The target is a carboxymuconolactone decarboxylase-like domain-containing protein from Gammaproteobacteria.

Target sequence: MKHIPLLEKDDIEDPEFKEFWENYRFDLALFHVWAHVPKAFKAYTAFNRTIWEEEEDGFPMLLKEMAVVQASVLGNSSYEWGNHGASMVRRGGTQEQLDALIAGEADSDLFDDTEKLVIKFATEVVIDAKPSEETLTAMAELYSNKQISQLVWAICAYMTNSRFANLGGCELGDDEDYGMFSLGRKT

Starting nanobody, numbered sequentially along the chain: QLQLQESGPGLVKPSETLSLTCTVSGGSISSDNYLSSWIRQPPGKGLEWIGHINYSGNTVYNPSLENRVTISVDTSKNQFSLKLSSVTAADTAVYYCARGEDMGFGVLFLDYRGQGTLVTVSS

Modelled complex:
Amino acid sequence: MKHIPLLEKDDIEDPEFKEFWENYRFDLALFHVWAHVPKAFKAYTAFNRTIWEEEEDGFPMLLKEMAVVQASVLGNSSYEWGNHGASMVRRGGTQEQLDALIAGEADSDLFDDTEKLVIKFATEVVIDAKPSEETLTAMAELYSNKQISQLVWAICAYMTNSRFANLGGCELGDDEDYGMFSLGRKT
Amino acid sequence: QLQLQESGPGLVKPSETLSLTCTVSGGSISSDNYLSSWIRQPPGKGLEWIGHINYSGNTVYNPSLENRVTISVDTSKNQFSLKLSSVTAADTAVYYCARGEDMGFGVLFLDYRGQGTLVTVSS
Repeated sequence: MKHIPLLEKDDIEDPEFKEFWENYRFDLALFHVWAHVPKAFKAYTAFNRTIWEEEEDGFPMLLKEMAVVQASVLGNSSYEWGNHGASMVRRGGTQEQLDALIAGEADSDLFDDTEKLVIKFATEVVIDAKPSEETLTAMAELYSNKQISQLVWAICAYMTNSRFANLGGCELGDDEDYGMFSLGRKT
Repeated sequence: QLQLQESGPGLVKPSETLSLTCTVSGGSISSDNYLSSWIRQPPGKGLEWIGHINYSGNTVYNPSLENRVTISVDTSKNQFSLKLSSVTAADTAVYYCARGEDMGFGVLFLDYRGQGTLVTVSS
């Protein structure tokens, strides 16, 4: 077995969950992986939406996308770093910055000191399970505890999402059948 | 009912500028969560996002096209427009205007409200 099967809405036996999914505003290939566990599907889709809601005192969205791309690259999910790479560029990142992240060149001169710090923070959270004292101290000089916590929620969510995308064999472009477009480059 | 209608010339000569207008009716182009978007589909190929503009005038373009693309909005006419300069035969496609919404997850939801208009680039 190369992947677990993707469920279709017609495969859903629980009528409450079937109605919930049928009435969900949009669909993704990743949802067809999550659908095996309806309670988790409902809670996790709601949680993922909070990551991308802008707040006046929230962590900056472009930097959050850069961290999510880094987490997705480290998670070996071209579905996730492709989609979020496109979103990063739409939010004001450059294609050259995205190419550098995909190539593992996060300490490139293409990034300013703040961008490098955020990417380093994401790397340490993913690889070392905790940012170093030096990195966390530097982050705390720039960002509130709320903002740092929001960033960690996003990083850890995309560690999870990358693993589910790999489990289900999700590929960049799969979401176009549902009217959802990443609209960037594929590498 | 929100409706989008493309208008503009169906035939454009190579090296000239492709120019299209999208007229929005049944709703306002000025909504904060509304991305006025252009996409195209070349013959026998998949959909390609061109770019979008929000109500504040902020634009984002497909990097492969950004040096040739201008999207603008006229809120007083409830219209937005596309200009694509220096066209070649490769720019022949059905062009659609659409409502875009960033749903998170790294993707845009694009509602194909217009019927599309074929633009042919030909000598």

All structures and changes in binding described here are computed, not measured.

## Mutant 1

Problem: In the binder's CDR3 loop, D102 forms a salt bridge with target R91, the G106 backbone hydrogen-bonds to target H84, and F109 rests against target M180. What does D102E+G106Y+F109Y do?

Solution: Predicted affinity falls sharply, so the starting nanobody remains the working design. No reliable pose emerges. Tyrosine may not fit where glycine approaches the target, though that mutation is not tested alone.

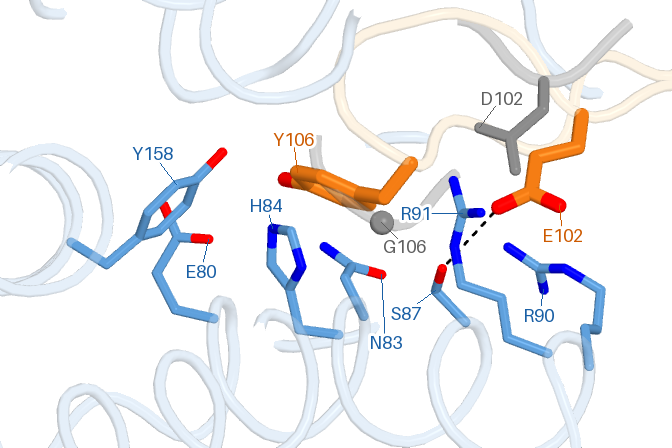
G106Y and D102E near target H84, R90 and R91, with old side chains gray, new ones orange and target residues blue. Here and below, any dashes link polar atoms that lie close in one sampled model; only those that persist from model to model count as bonds in the text.

## Mutant 2

Problem: Binder G104, in CDR3, grazes target W52, while binder F109 contacts target M180. How does G104A+F109Y fare?

Solution: It is predicted to bind more weakly and is dropped. Its placement is uncertain, so contacts cannot show whether the added methyl or hydroxyl is responsible.

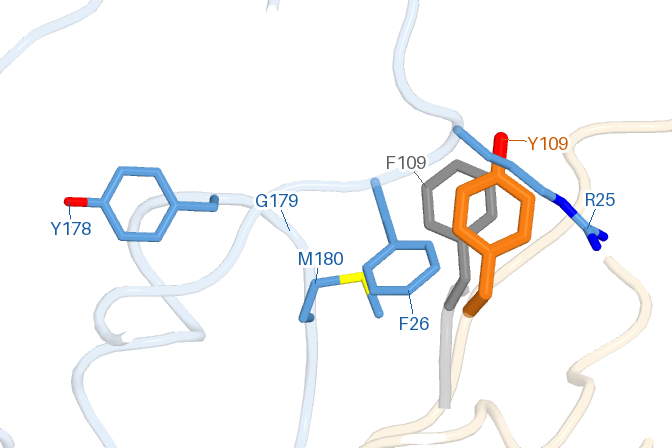
F109Y with target R25, F26 and M180.

## Mutant 3

Problem: Binder D32 in CDR1 and N58 in CDR2 make no consistent target contact. Does D32E+N58K matter?

Solution: Predicted affinity is about the same, and the working design stays. Neither new side chain steadily engages the target, which probably explains this. Binder V60 loses contact with target R90, and binder R99 no longer sits near the like-charged target R25.

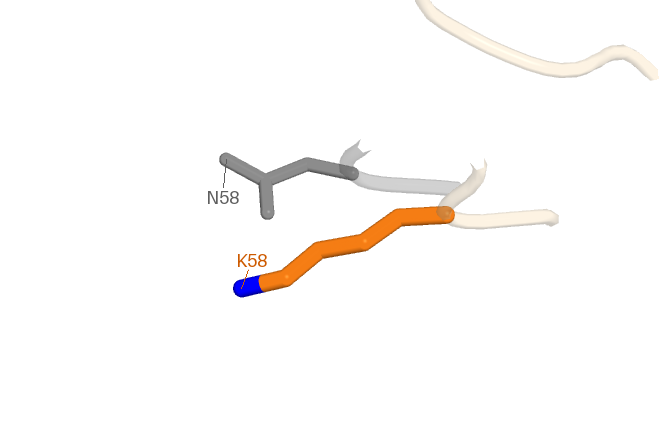
N58K, with no target residue close enough to draw.

## Mutant 4

Problem: Binder V60, in CDR2, leans on target R90. Binder F105, in CDR3, nestles among target F26, L28, F31, W34 and N48, its backbone hydrogen-bonded to target H84. What follows from V60I+F105G?

Solution: Predicted affinity is lower, and the mutant is set aside. It has no dependable pose. Removing a ring from a largely hydrophobic pocket seems a likelier cause than slightly enlarging valine.

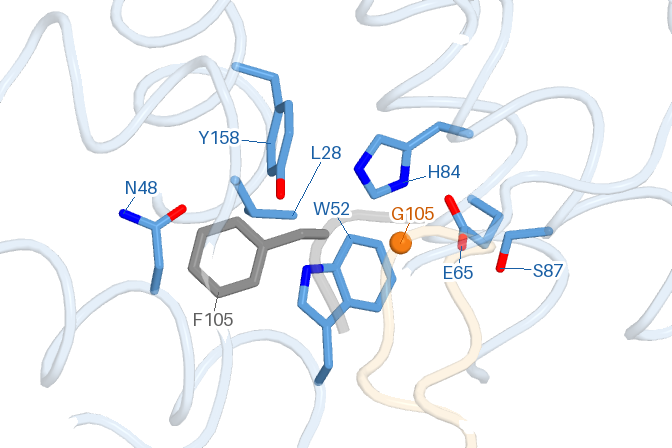
F105G laid onto the working design's pose, with target L28, N48 and H84.

## Mutant 5

Problem: Binder R99, in CDR3, lies near another positive charge, target R25, and binder F105 occupies the pocket around target F31. What about R99W+F105N?

Solution: Predicted affinity falls, and neither mutation is kept. The binding geometry is unresolved, but any relief of repulsion may be outweighed by offering polar asparagine to a greasy pocket.

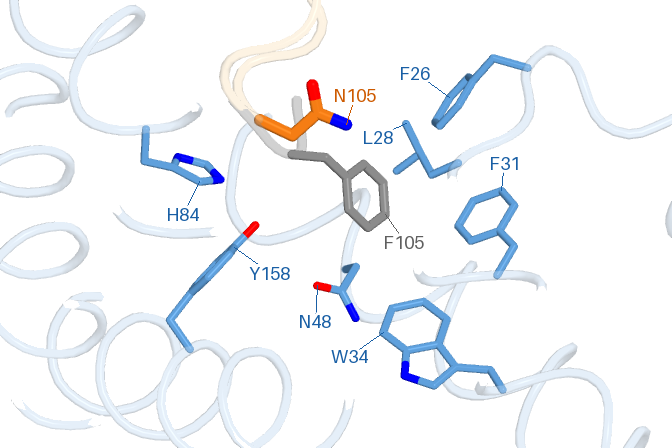
F105N with target F26, L28, F31 and W34.

## Mutant 6

Problem: Binder F105 fills that pocket, and both its backbone and that of G106 hydrogen-bond to target H84. What is the effect of F105V+G106H?

Solution: This mutant is predicted to bind far more weakly and is discarded. It cannot be placed with confidence. Valine plausibly underfills the pocket, while histidine may crowd the loop.

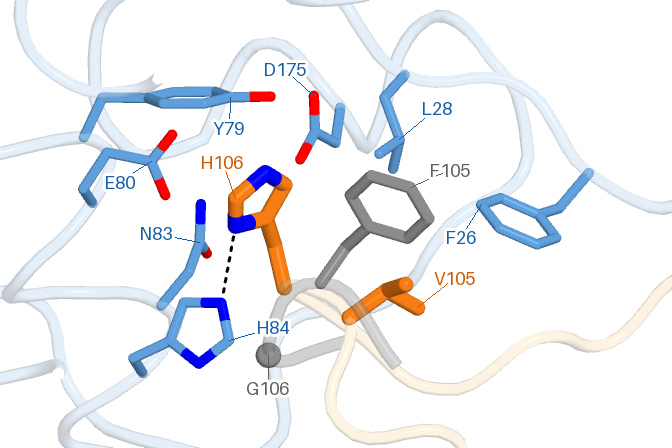
F105V and G106H with target F26, L28, N83 and H84.

## Mutant 7

Problem: Binder V60 touches target R90, and binder F105 meets the aromatic target residues F26, F31 and W34. How does V60N+F105G compare with the working design?

Solution: Its predicted affinity is lower, so nothing carries forward. No clear pose is found. The outcome matches that of V60I+F105G, pointing toward the shared loss of phenylalanine.

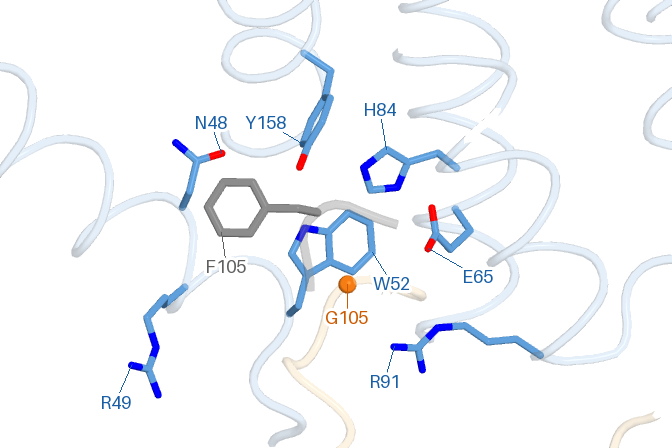
F105G overlaid on the working design's pose, with target N48, W52 and H84.

## Mutant 8

Problem: Binder V60 and F109 lie against target R90 and M180, respectively. What happens with V60E+F109I?

Solution: Predicted affinity falls, leaving the working design unchanged. Glutamate could in principle pair with arginine, but there is no trustworthy pose to show such a bridge or explain the loss.

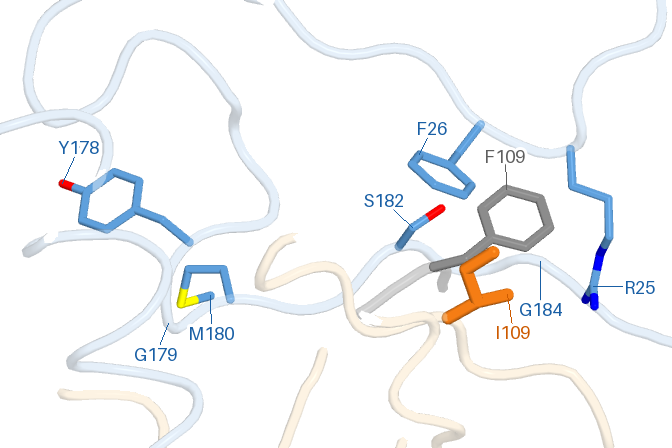
F109I with target R25, F26 and M180.

## Mutant 9

Problem: Binder E101, in CDR3, makes a salt bridge with target R25, and binder F105 sits in the hydrophobic pocket. What does E101Q+F105G bring?

Solution: Predicted affinity is much lower, and the mutant is rejected. Its pose is uncertain. The fall exceeds those of the earlier F105G mutants, suggesting that the charge at binder position 101 also contributes.

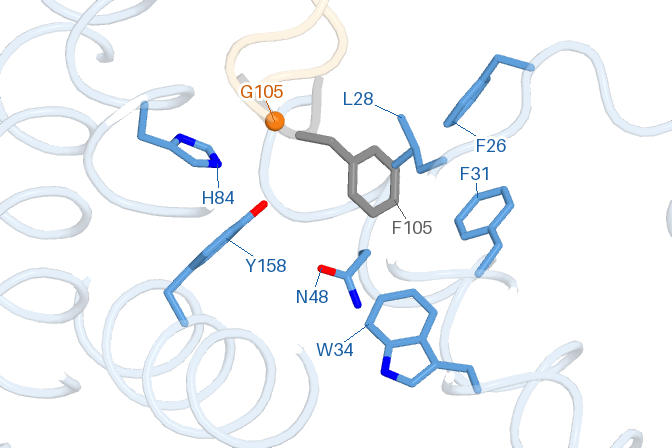
F105G with target F26, F31, W34 and N48.

## Mutant 10

Problem: Binder D102 pairs with target R91, binder F105 fills the pocket, and binder G106 hydrogen-bonds to target H84. How does D102Q+F105M+G106Y do?

Solution: Predicted affinity falls steeply, and the working design stands. No convincing pose remains. Methionine is hydrophobic, but losing a ring, a charge and glycine's compactness together may be too disruptive.

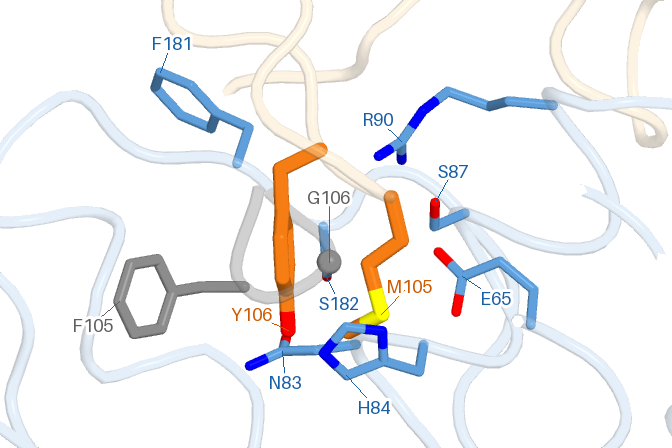
F105M and G106Y laid onto the working design's pose, with target N83, H84 and R90.

## Mutant 11

Problem: Binder V60 contacts target R90, binder F105 occupies the pocket, and binder Y112, in CDR3, has no lasting target contact. What comes of V60D+F105Y+Y112F?

Solution: Predicted affinity is essentially unchanged, and the mutant is not adopted. In a shifted pose, binder Y105 retains target F26, L28 and N48 but loses F31 and W34, and the backbone bonds to target H84 disappear. Binder D60 only brushes target R90 and L183, while binder F112 stays unengaged. Keeping an aromatic ring at 105 probably explains the tolerance.

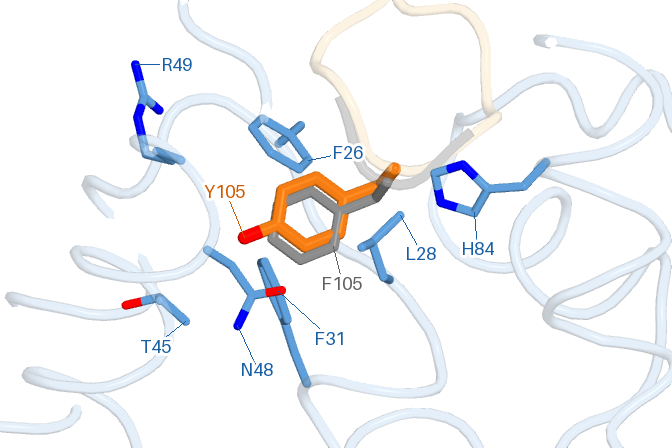
F105Y with target F26, L28, F31 and N48.

## Mutant 12

Problem: Binder M103, in CDR3, touches target R25, F26 and M180, while binder V60 and F105 meet target R90 and the pocket, respectively. What does V60N+M103E+F105G do?

Solution: It is predicted to bind more weakly and is dropped. Without a reliable pose, pairing of the glutamate with target R25 is speculative. The missing ring could account for the loss, since V60N+F105G fares similarly.

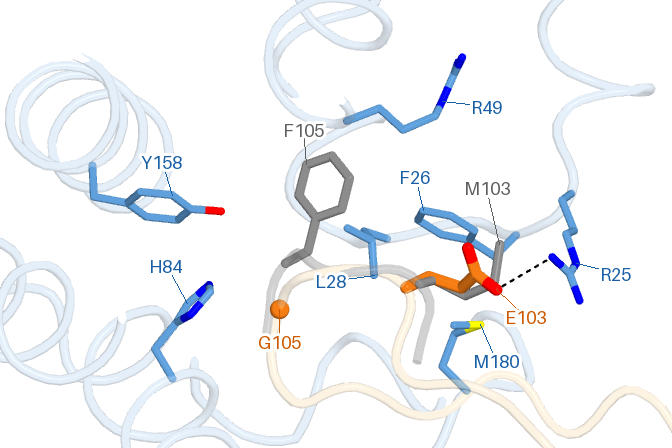
F105G and M103E with target R25, F26, L28 and M180.

## Mutant 13

Problem: Binder D102 is salt-bridged to target R91, and binder F109 rests on target M180. How does D102E+F109I fare?

Solution: Predicted affinity rises greatly, and this becomes the working design. The pose shifts. Binder E102 bridges to target R90, hydrogen-bonds to target S87 and lies along target R91, while binder I109 meets target R25 and F26. Binder S31 and the D32 backbone gain hydrogen bonds to target E54, although this brings the two acids close. Binder R99 leaves target R25, and binder W49 and M103 lose target L183 and M180, respectively.

Glutamate's longer reach and isoleucine's smaller bulk may together permit a better seating. Neither earns the credit alone, as each also appears in an earlier mutant with lower predicted affinity.

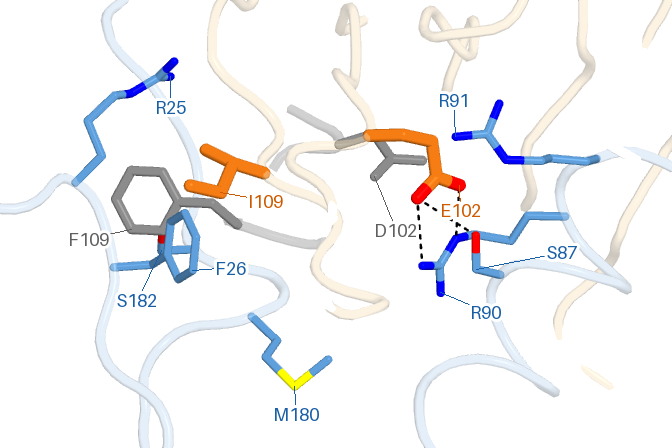
F109I and D102E with target R25, F26, S87, R90 and R91.

## Mutant 14

Problem: Binder D32 now touches target M61 and makes backbone hydrogen bonds to target E54 and R91. In CDR2, binder H52 skims target R90 and F181, and binder N58 contacts target G92. What is the effect of D32E+H52W+N58K?

Solution: The mutant is predicted to bind more tightly, and all three mutations enter the working design. Binder E32 keeps the earlier contacts, adds a hydrogen bond to the target M61 backbone and presses against target E54 despite their like charges. Binder W52 covers target R90 and L183. Binder K58 hydrogen-bonds to the backbone of target V89 and G93, and binder N54 to that of target R90.

D32E+N58K makes little difference in mutant 3, so the new pose may have brought these longer side chains within reach. Alternatively, tryptophan's broad ring may supply much of the gain.

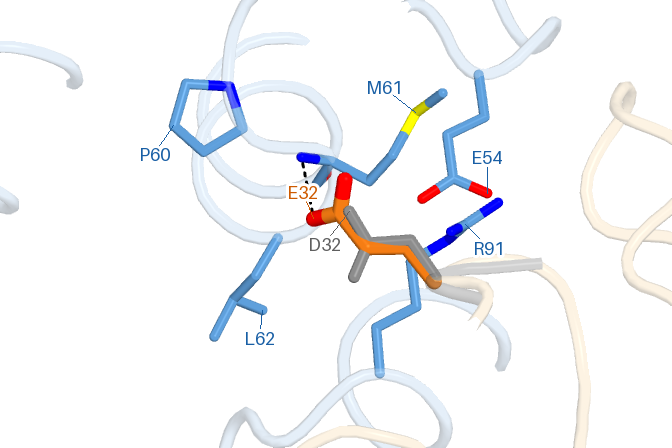
D32E with target E54, M61 and R91.

## Mutant 15

Problem: Binder S31, in CDR1, hydrogen-bonds to target E54. Binder E102 engages target S87, R90 and R91, and binder F105 fills the pocket, now also touching target R49. What about S31I+E102D+F105T?

Solution: Predicted affinity is far lower, so the working design is retained. No pose is well defined. Losing serine's hydroxyl, shortening the acid and removing the ring could each contribute.

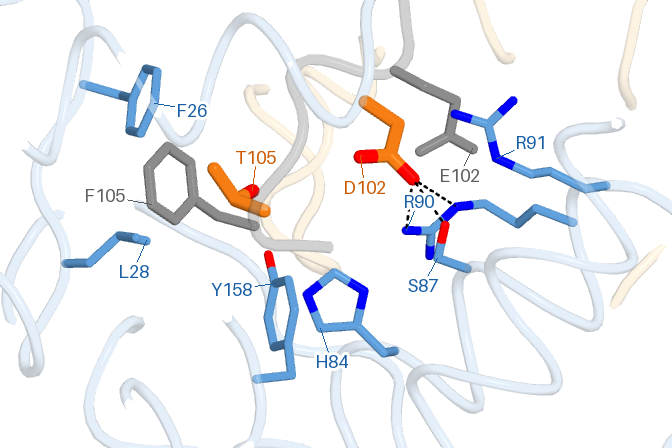
F105T and E102D with target F26, L28, S87 and R90.

## Mutant 16

Problem: Binder S31 hydrogen-bonds to target E54, while binder L108 and I109, in CDR3, contact target R90 and F26, respectively. What happens with S31F+L108F+I109L?

Solution: Predicted affinity falls, and the mutations are not kept. Binder F31 lies against target E54 without the hydrogen bond, though the binder N33 backbone gains one. Binder F108 still meets target R90, and binder L109 trades target F26 for R25. The cost may come from setting nonpolar side chains beside charged residues in place of better-matched contacts.

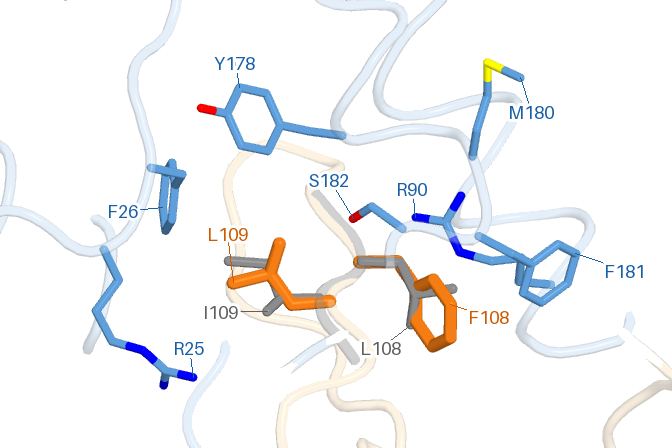
L108F and I109L with target R25, F26 and R90.

## What the predictions favor

The best design is mutant 14, carrying D32E+H52W+N58K+D102E+F109I. It is predicted to bind far more tightly than the start, with moderate confidence in its modelled interface.

Final sequence: QLQLQESGPGLVKPSETLSLTCTVSGGSISSENYLSSWIRQPPGKGLEWIGWINYSGKTVYNPSLENRVTISVDTSKNQFSLKLSSVTAADTAVYYCARGEEMGFGVLILDYRGQGTLVTVSS

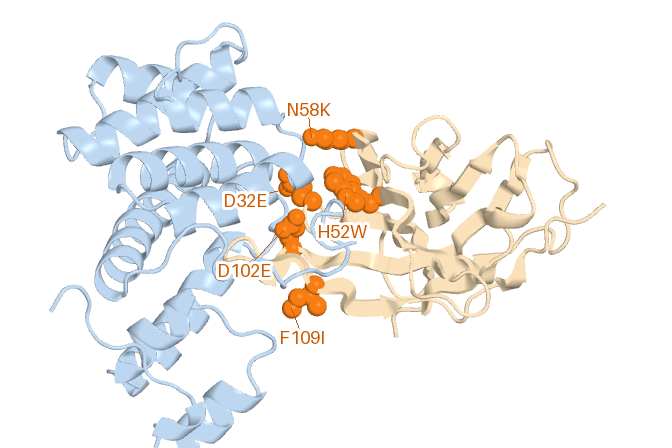
The final complex, with the target pale blue, the binder pale orange and the mutated side chains as orange spheres.

The predictions favor an aromatic residue at binder position 105 for the pocket around target F26, L28, F31 and W34, followed by glycine at 106, whose backbone reaches target H84 and R90. Target R90 is another hub, served by binder glutamate at 102 and hydrophobic residues at 35, 52 and 108. Binder M103, V107 and I109 cover target F26, with I109 favored in combination with E102. At the rim, binder S31 hydrogen-bonds to target E54, and long polar side chains at 32 and 58 reach the target backbone.

The predictions argue against nonaromatic residues at 105 and bulky ones at 106 and, more tentatively, against neutralizing 101 or 102 or making 31 hydrophobic. Because every mutant combines mutations, these preferences for single positions remain inferences.